# Designing a minibinder for MprA

The target is the transcriptional repressor MprA from Methyloligella.

Target sequence: MTKIRKSQVEAVRKAVDALTRAYKIAERPGSCVSSKLNPSDMHALLYIMRNPGCIASDVACYLGVVPTTASTILDRLSKRGLVSRSRTEENRRIVKLAATAEGEKTAAALLAEQEGQCEEMLSRLDPCERDAFVALIGKVADLKL

Starting binder: GRRAFLRRALRFFLGPNASDDQFDYFARQFFEYPGDDNLSEEDFIAAAREFVRIFLWIPDDDEYDADWEEFLN

Co-folded model of the target and the binder:
Amino acid sequence: MTKIRKSQVEAVRKAVDALTRAYKIAERPGSCVSSKLNPSDMHALLYIMRNPGCIASDVACYLGVVPTTASTILDRLSKRGLVSRSRTEENRRIVKLAATAEGEKTAAALLAEQEGQCEEMLSRLDPCERDAFVALIGKVADLKL
Amino acid sequence: GRRAFLRRALRFFLGPNASDDQFDYFARQFFEYPGDDNLSEEDFIAAAREFVRIFLWIPDDDEYDADWEEFLN
Repeated sequence: MTKIRKSQVEAVRKAVDALTRAYKIAERPGSCVSSKLNPSDMHALLYIMRNPGCIASDVACYLGVVPTTASTILDRLSKRGLVSRSRTEENRRIVKLAATAEGEKTAAALLAEQEGQCEEMLSRLDPCERDAFVALIGKVADLKL
Repeated sequence: GRRAFLRRALRFFLGPNASDDQFDYFARQFFEYPGDDNLSEEDFIAAAREFVRIFLWIPDDDEYDADWEEFLN
């Protein structure tokens, strides 16, 4: 149909750059949760909370990292008391992952901070624009799958 | 061979429903390291033991020692 215009590409590039700077949750000074978690640790914790009973290889695959890196991330999370190992009676050799009570609190705080940033982003739009924005950004985000 | 050994190890520690995708990922990570063909049988088994432990994030304890010995037998 119509060609993608160079002006559209440049506008989106600039917007993405600006949003990345404005909404970096893990690097904001004074964040009570993210000041001790690097981005990989945060993403691993959130994944484990959404996927109780997952195994370490699932985390490695999700993050796109080698097993030794995933092991290091899990060791840090475990040392901070945020994740734990569990085993089933059916096969005690299988080590599954779970967020601890402290891990759940940490994950909830991380999500709440992210949600607050998304709410602030949407508040910059007129109410009539918000549904369209959600539809379009959701469409673009799914193209990466 | 050594690939078949690692497949048996993965199935032993993940259970009978371990997927081919999990095995393919596991094997790719292990065999990506140059020089693995130069290992003695003893060194290969030791490397495999440590790799399985790290890959699955299993504690390095007496229970893992016992499970690994059970797998070897």

All structures and binding effects here are a model's predictions, best read as reasonable guesses rather than measurements.

## 1. I58→W + P59→R

Binder loop residues I58 and P59 rest against the target's V95 and R85, respectively. Does I58→W + P59→R at least match the starting design?

No, it is predicted to fall far short, with no reliable bound position. Tryptophan may crowd V95, or arginine may loosen the loop and repel R85.

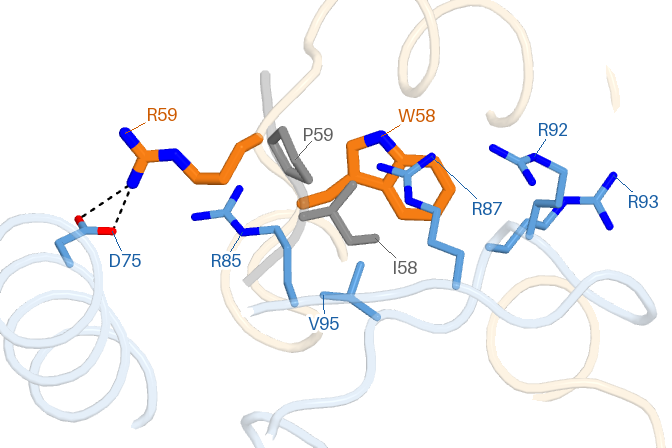
I58→W + P59→R near target R85 and V95, with old side chains gray, new ones orange and target residues blue. Here and below, any dashes link polar atoms that lie close in one sampled model; the text counts only contacts that most of the models share.

## 2. F12→I + I54→V

Binder F12 lies against target R93 and hydrogen-bonds to it through the backbone, while binder I54 touches target P67 and T68. True or false: F12→I + I54→V would cost some binding.

True, binding is predicted to weaken, and the docking becomes uncertain. Both replacements are smaller, so either could leave a gap.

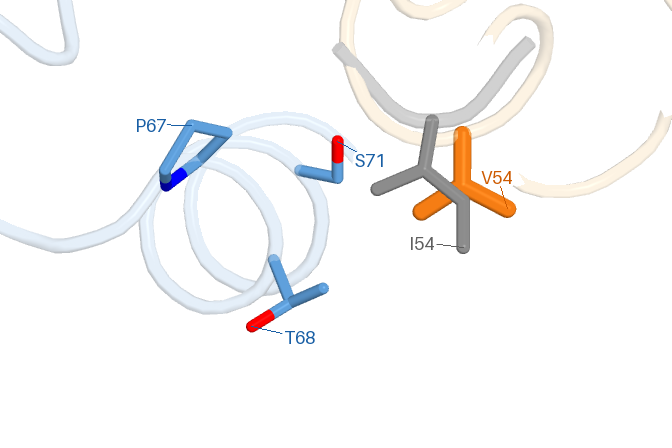
I54→V beside target P67, T68 and S71.

## 3. Q29→E + D67→E

Binder Q29 meets target P67, and binder D67 meets target R93. Would binding be better or worse after Q29→E + D67→E?

Worse, according to the model, which cannot place the binder with confidence. Proline offers nothing to balance a new charge at 29, but the longer acid at 67 could also be responsible.

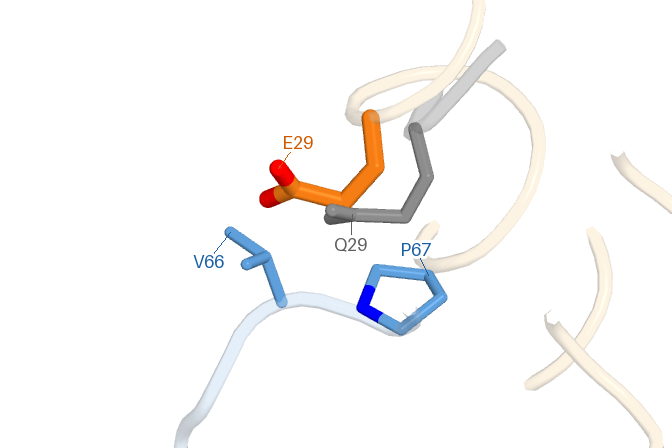
Q29→E beside target V66 and P67.

## 4. L56→R + I58→M

Binder L56 grazes target A56 and V95, and binder I58 also contacts V95. Should L56→R + I58→M count as a downgrade from the running best?

Yes, a large predicted downgrade, with no dependable complex. Arginine may put a charge in nonpolar surroundings, or flexible methionine may fit less snugly than isoleucine.

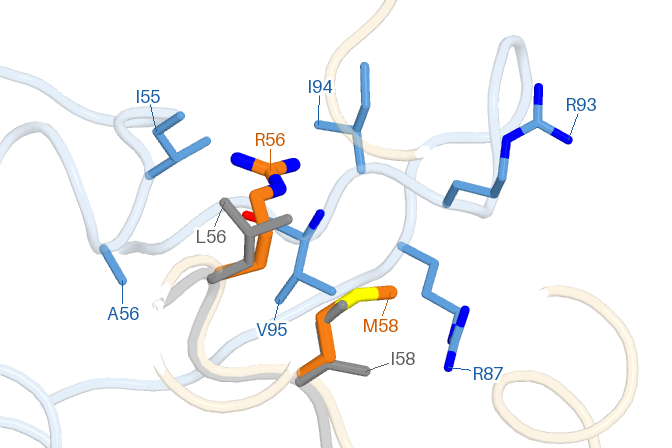
L56→R + I58→M near target I55, A56, I94 and V95.

## 5. L14→F

L14, in the binder's first helix, brushes target I55 and I94. Is the L14→F design at least as good as the running best?

No, it falls far short in the prediction, and its placement is unclear. A light contact need not mean spare room, and a rigid ring may not fit here.

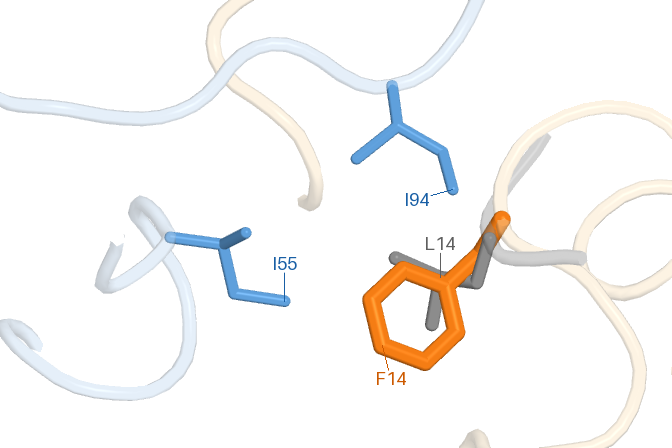
L14→F beside target I55 and I94.

## 6. L14→Y + E41→D

Binder L14 again starts in light contact with target I55 and I94, while binder E41 has no lasting target contact. True or false: L14→Y + E41→D would lose binding.

True, a loss is predicted, without a trustworthy bound structure. A second aromatic faring poorly suggests that position 14 prefers leucine's shape, although E41→D may contribute.

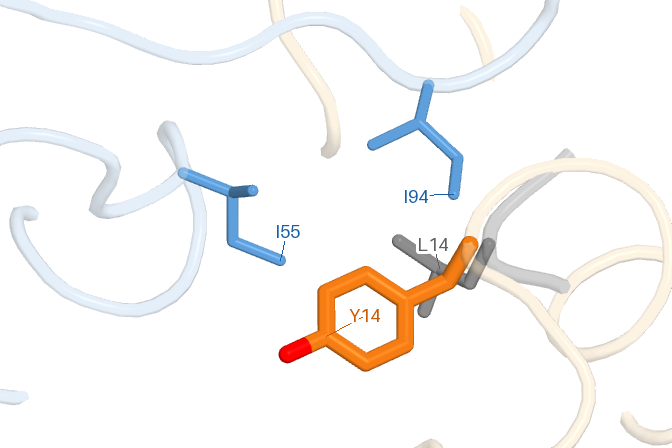
L14→Y beside target I55 and I94.

## 7. D67→E

D67, in the binder's fourth helix, sits against target R93. Would the binder hold its target more or less tightly after D67→E alone?

Less tightly, the model suggests. E67 still touches R93, and target R87 gains a salt bridge with binder D61 and a contact with binder E63, so the contacts do not explain the decline. This mutation could account for some of design 3's loss.

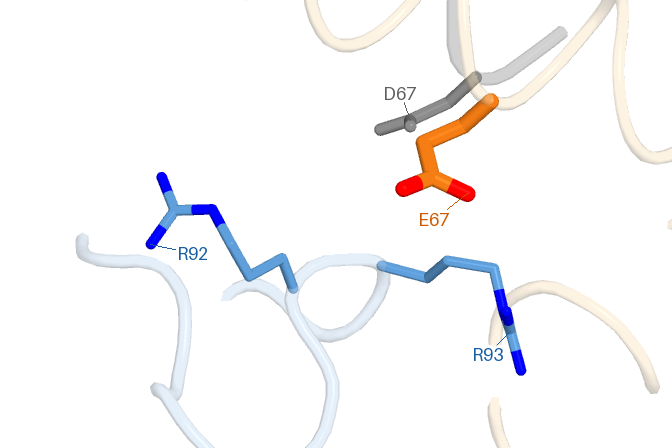
D67→E beside target R92 and R93.

## 8. P34→A

P34, in the binder's second helix, makes no steady contact with the target. Would P34→A be a downgrade?

No, it is a large predicted upgrade and becomes the running best. A34 has no steady target contact either, and binder Y25 even loses its hydrogen bond to the backbone of target V65. The benefit probably lies in the binder's fold: proline lacks the backbone NH used in helical hydrogen bonding, whereas alanine favors helices.

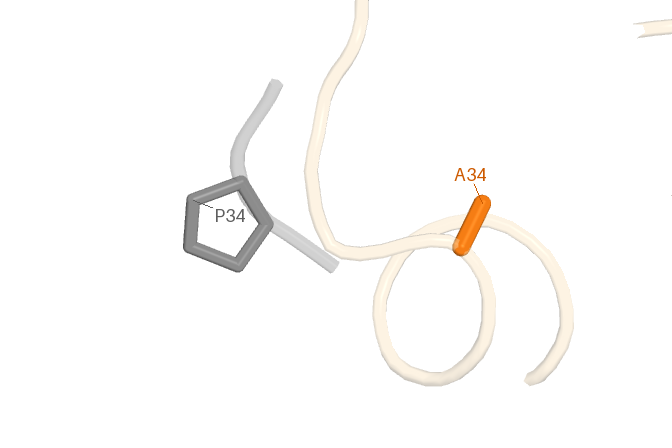
P34→A with the two designs superimposed and no target residue close enough to draw.

## 9. F13→W + L56→F

Binder F13 leans on target R93, and binder L56 only skims target I55, A56 and V95. Does F13→W + L56→F match the running best, which now carries A34?

Yes, it is predicted to surpass it, and both mutations carry forward. W13 keeps the R93 contact and adds a backbone hydrogen bond to target N91. F56 settles against target I55 and I94, while binder L14 loses its contact with I55. Larger rings plausibly cover the arginine and isoleucines better, but neither mutation can be credited alone.

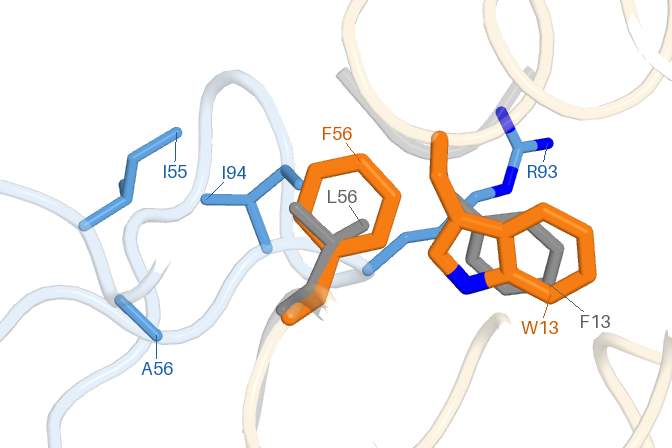
F13→W + L56→F near target I55, A56, R93 and I94.

## 10. W57→R

Binder loop residue W57 nestles among target S71, L74, S78, R85 and L97. It hydrogen-bonds to D75 and, through its backbone, to R85. True or false: W57→R would cost binding.

True, the predicted loss is large, and no convincing complex forms. Arginine could in principle pair with D75, but it probably cannot replace the broad ring against the leucines.

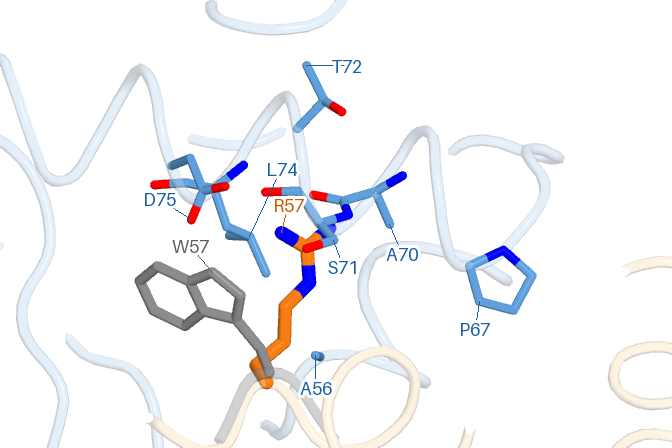
W57→R near target S71, L74 and D75, with the two designs superimposed.

## 11. I54→N

I54, in the binder's third helix, contacts target P67 and T68. Is binding better or worse after I54→N?

Neither, it is expected to be similar, and the running best keeps I54. N54 leaves P67, touches T68 and S71, and hydrogen-bonds to S71. Elsewhere, binder W13 loses its bond to target N91, and binder F56 its contact with target I94. The new polar interaction may offset these losses.

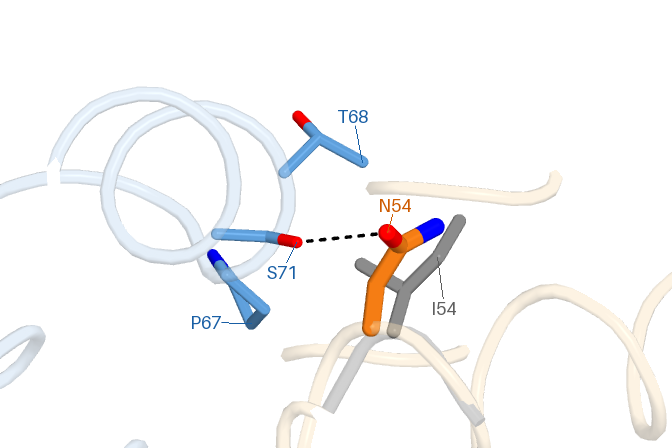
I54→N beside target P67, T68 and S71.

## 12. W13→E + W57→V

Binder W13 engages target N91 and R93, while binder W57 fills the site around target L74, D75 and L97. Is W13→E + W57→V a downgrade?

Yes, a severe one by prediction, leaving the binding position unresolved. Glutamate could complement R93, but both large rings disappear, and this design cannot separate their effects.

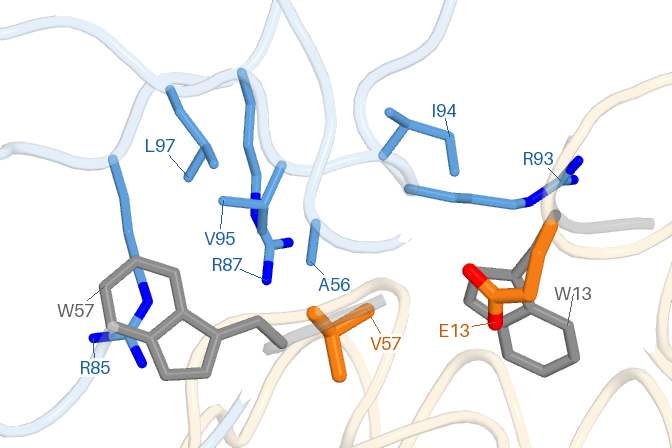
W13→E + W57→V near target R85, R93 and L97, with the two designs superimposed.

## 13. W13→A

Binder W13 lies against target R93, with its backbone bonded to N91. Does W13→A hold up against the running best?

No, it is expected to fall short. A13 retains the backbone bond, and binder L14 adds one to N91. However, position 13 and binder D67 both lose contact with R93, and binder F56 leaves target I94. The ring's packing therefore seems to matter beyond the backbone bond.

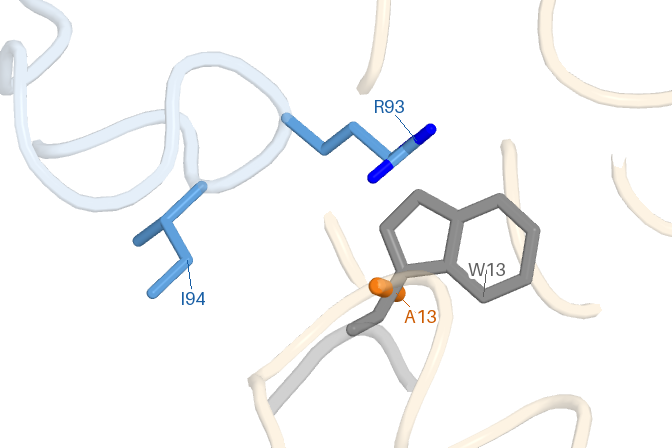
W13→A beside target R93 and I94.

## 14. Y25→F + E63→D

Binder Y25 now touches target C61, and binder E63 forms salt bridges with target R87 and R92. True or false: Y25→F + E63→D would sacrifice binding.

False, predicted binding is about the same, and the running best stands. F25 still touches C61, while the shorter D63 has no stable target contact. Both the hydroxyl and the salt bridges appear dispensable, unless the two effects cancel.

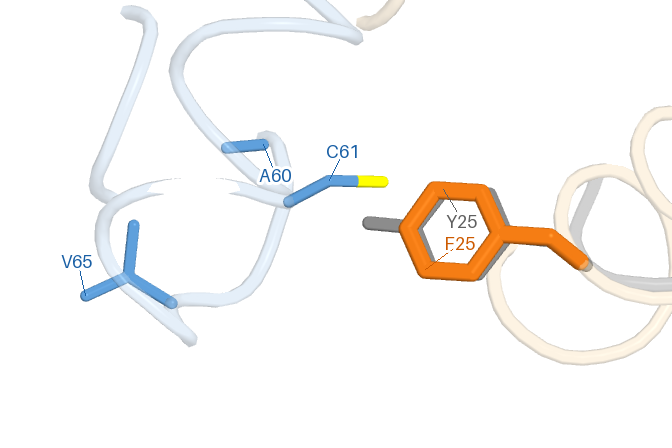
Y25→F near target A60, C61 and V65.

## 15. E63→Q

Binder E63 pairs its charge with target R87 and R92. Would the binder bind better or worse once E63→Q removes that charge?

Neither, the prediction is similar, so E63 stays. Q63 rests against R87, and binder D61 gains a salt bridge to that arginine. Together with design 14, this suggests that the bridges from 63 add little, perhaps because water competes for them.

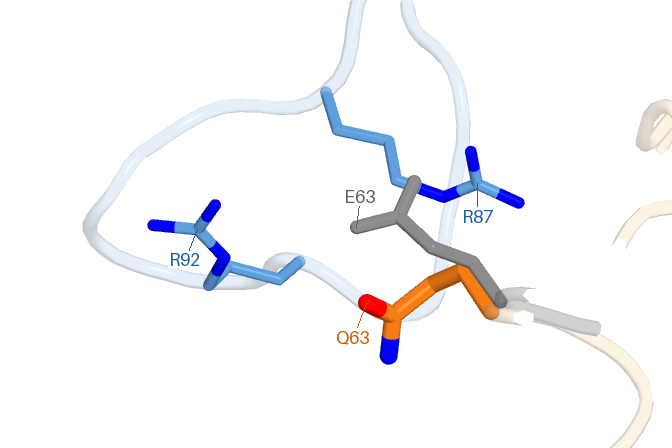
E63→Q beside target R87 and R92.

## 16. W57→V

Binder W57 spans the target surface from S71 to L97 and hydrogen-bonds to D75. Should W57→V alone be considered a downgrade?

Yes, a large computed downgrade, with no secure docking. This mutation alone is enough to produce a loss like design 12's. Valine is nonpolar but small, and cannot donate a side-chain hydrogen bond. With arginine also faring badly, the site seems to need tryptophan's broad shape.

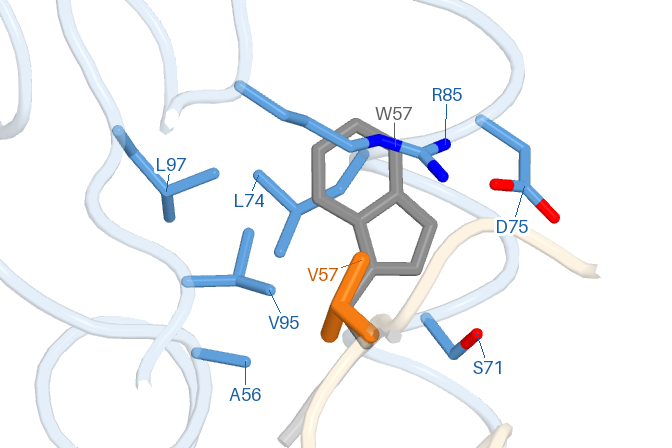
W57→V near target L74, D75, R85 and L97.

## 17. I54→S + E70→A

Binder I54 meets target P67 and T68, and binder E70 forms a salt bridge with target R93. Does I54→S + E70→A at least equal the running best?

No, predicted binding is weaker. S54 only grazes P67, T68 and S71, and A70 loses steady target contact. Binder W13 and F56 lose their links to target N91 and I94, but design 11 tolerated that. Serine's small size or the missing salt bridge is the likelier cause.

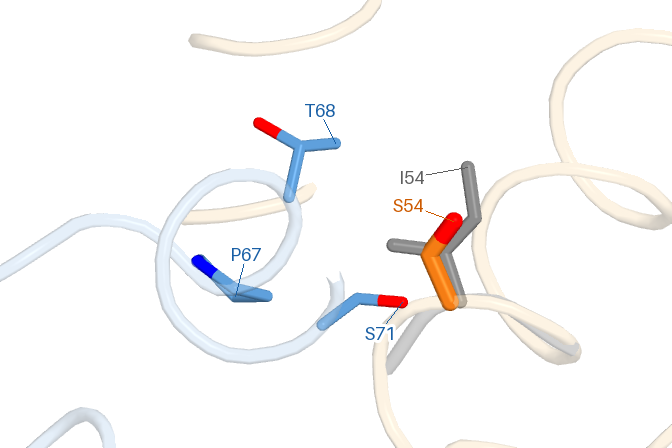
I54→S beside target P67, T68 and S71.

## What this target wants

The overall best is design 9, carrying F13→W + P34→A + L56→F. It is predicted to bind far better than the start, with a confidently modelled interface.

Final binder: GRRAFLRRALRFWLGPNASDDQFDYFARQFFEYAGDDNLSEEDFIAAAREFVRIFFWIPDDDEYDADWEEFLN

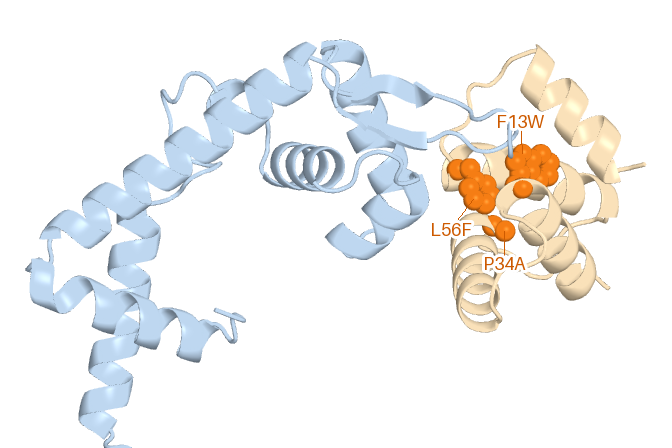
The whole final complex, with the target pale blue, the binder pale orange and side chains that differ from the start as orange spheres.

The predictions favor tryptophan at binder position 57, against target L74 and L97 and hydrogen-bonded to D75. They also favor aromatic coverage of target R93, from binder F12 and W13, with D67 and E70 alongside. Binder F56 suits target I55 and I94, though its gain came together with W13. Away from the contacts, helix-friendly alanine is strongly preferred to proline at binder position 34.

Binder F51, I54 and F55 surround target P67, and position 54 also accepts asparagine. Position 63 tolerates losing its charge, and position 25 appears not to need its hydroxyl.

The predictions argue against replacing W57 with arginine or valine, trimming W13 to alanine, putting aromatics at 14 or lengthening D67. Binder I58 and P59, against target V95 and R85, are safest kept, although they were only changed in paired mutations.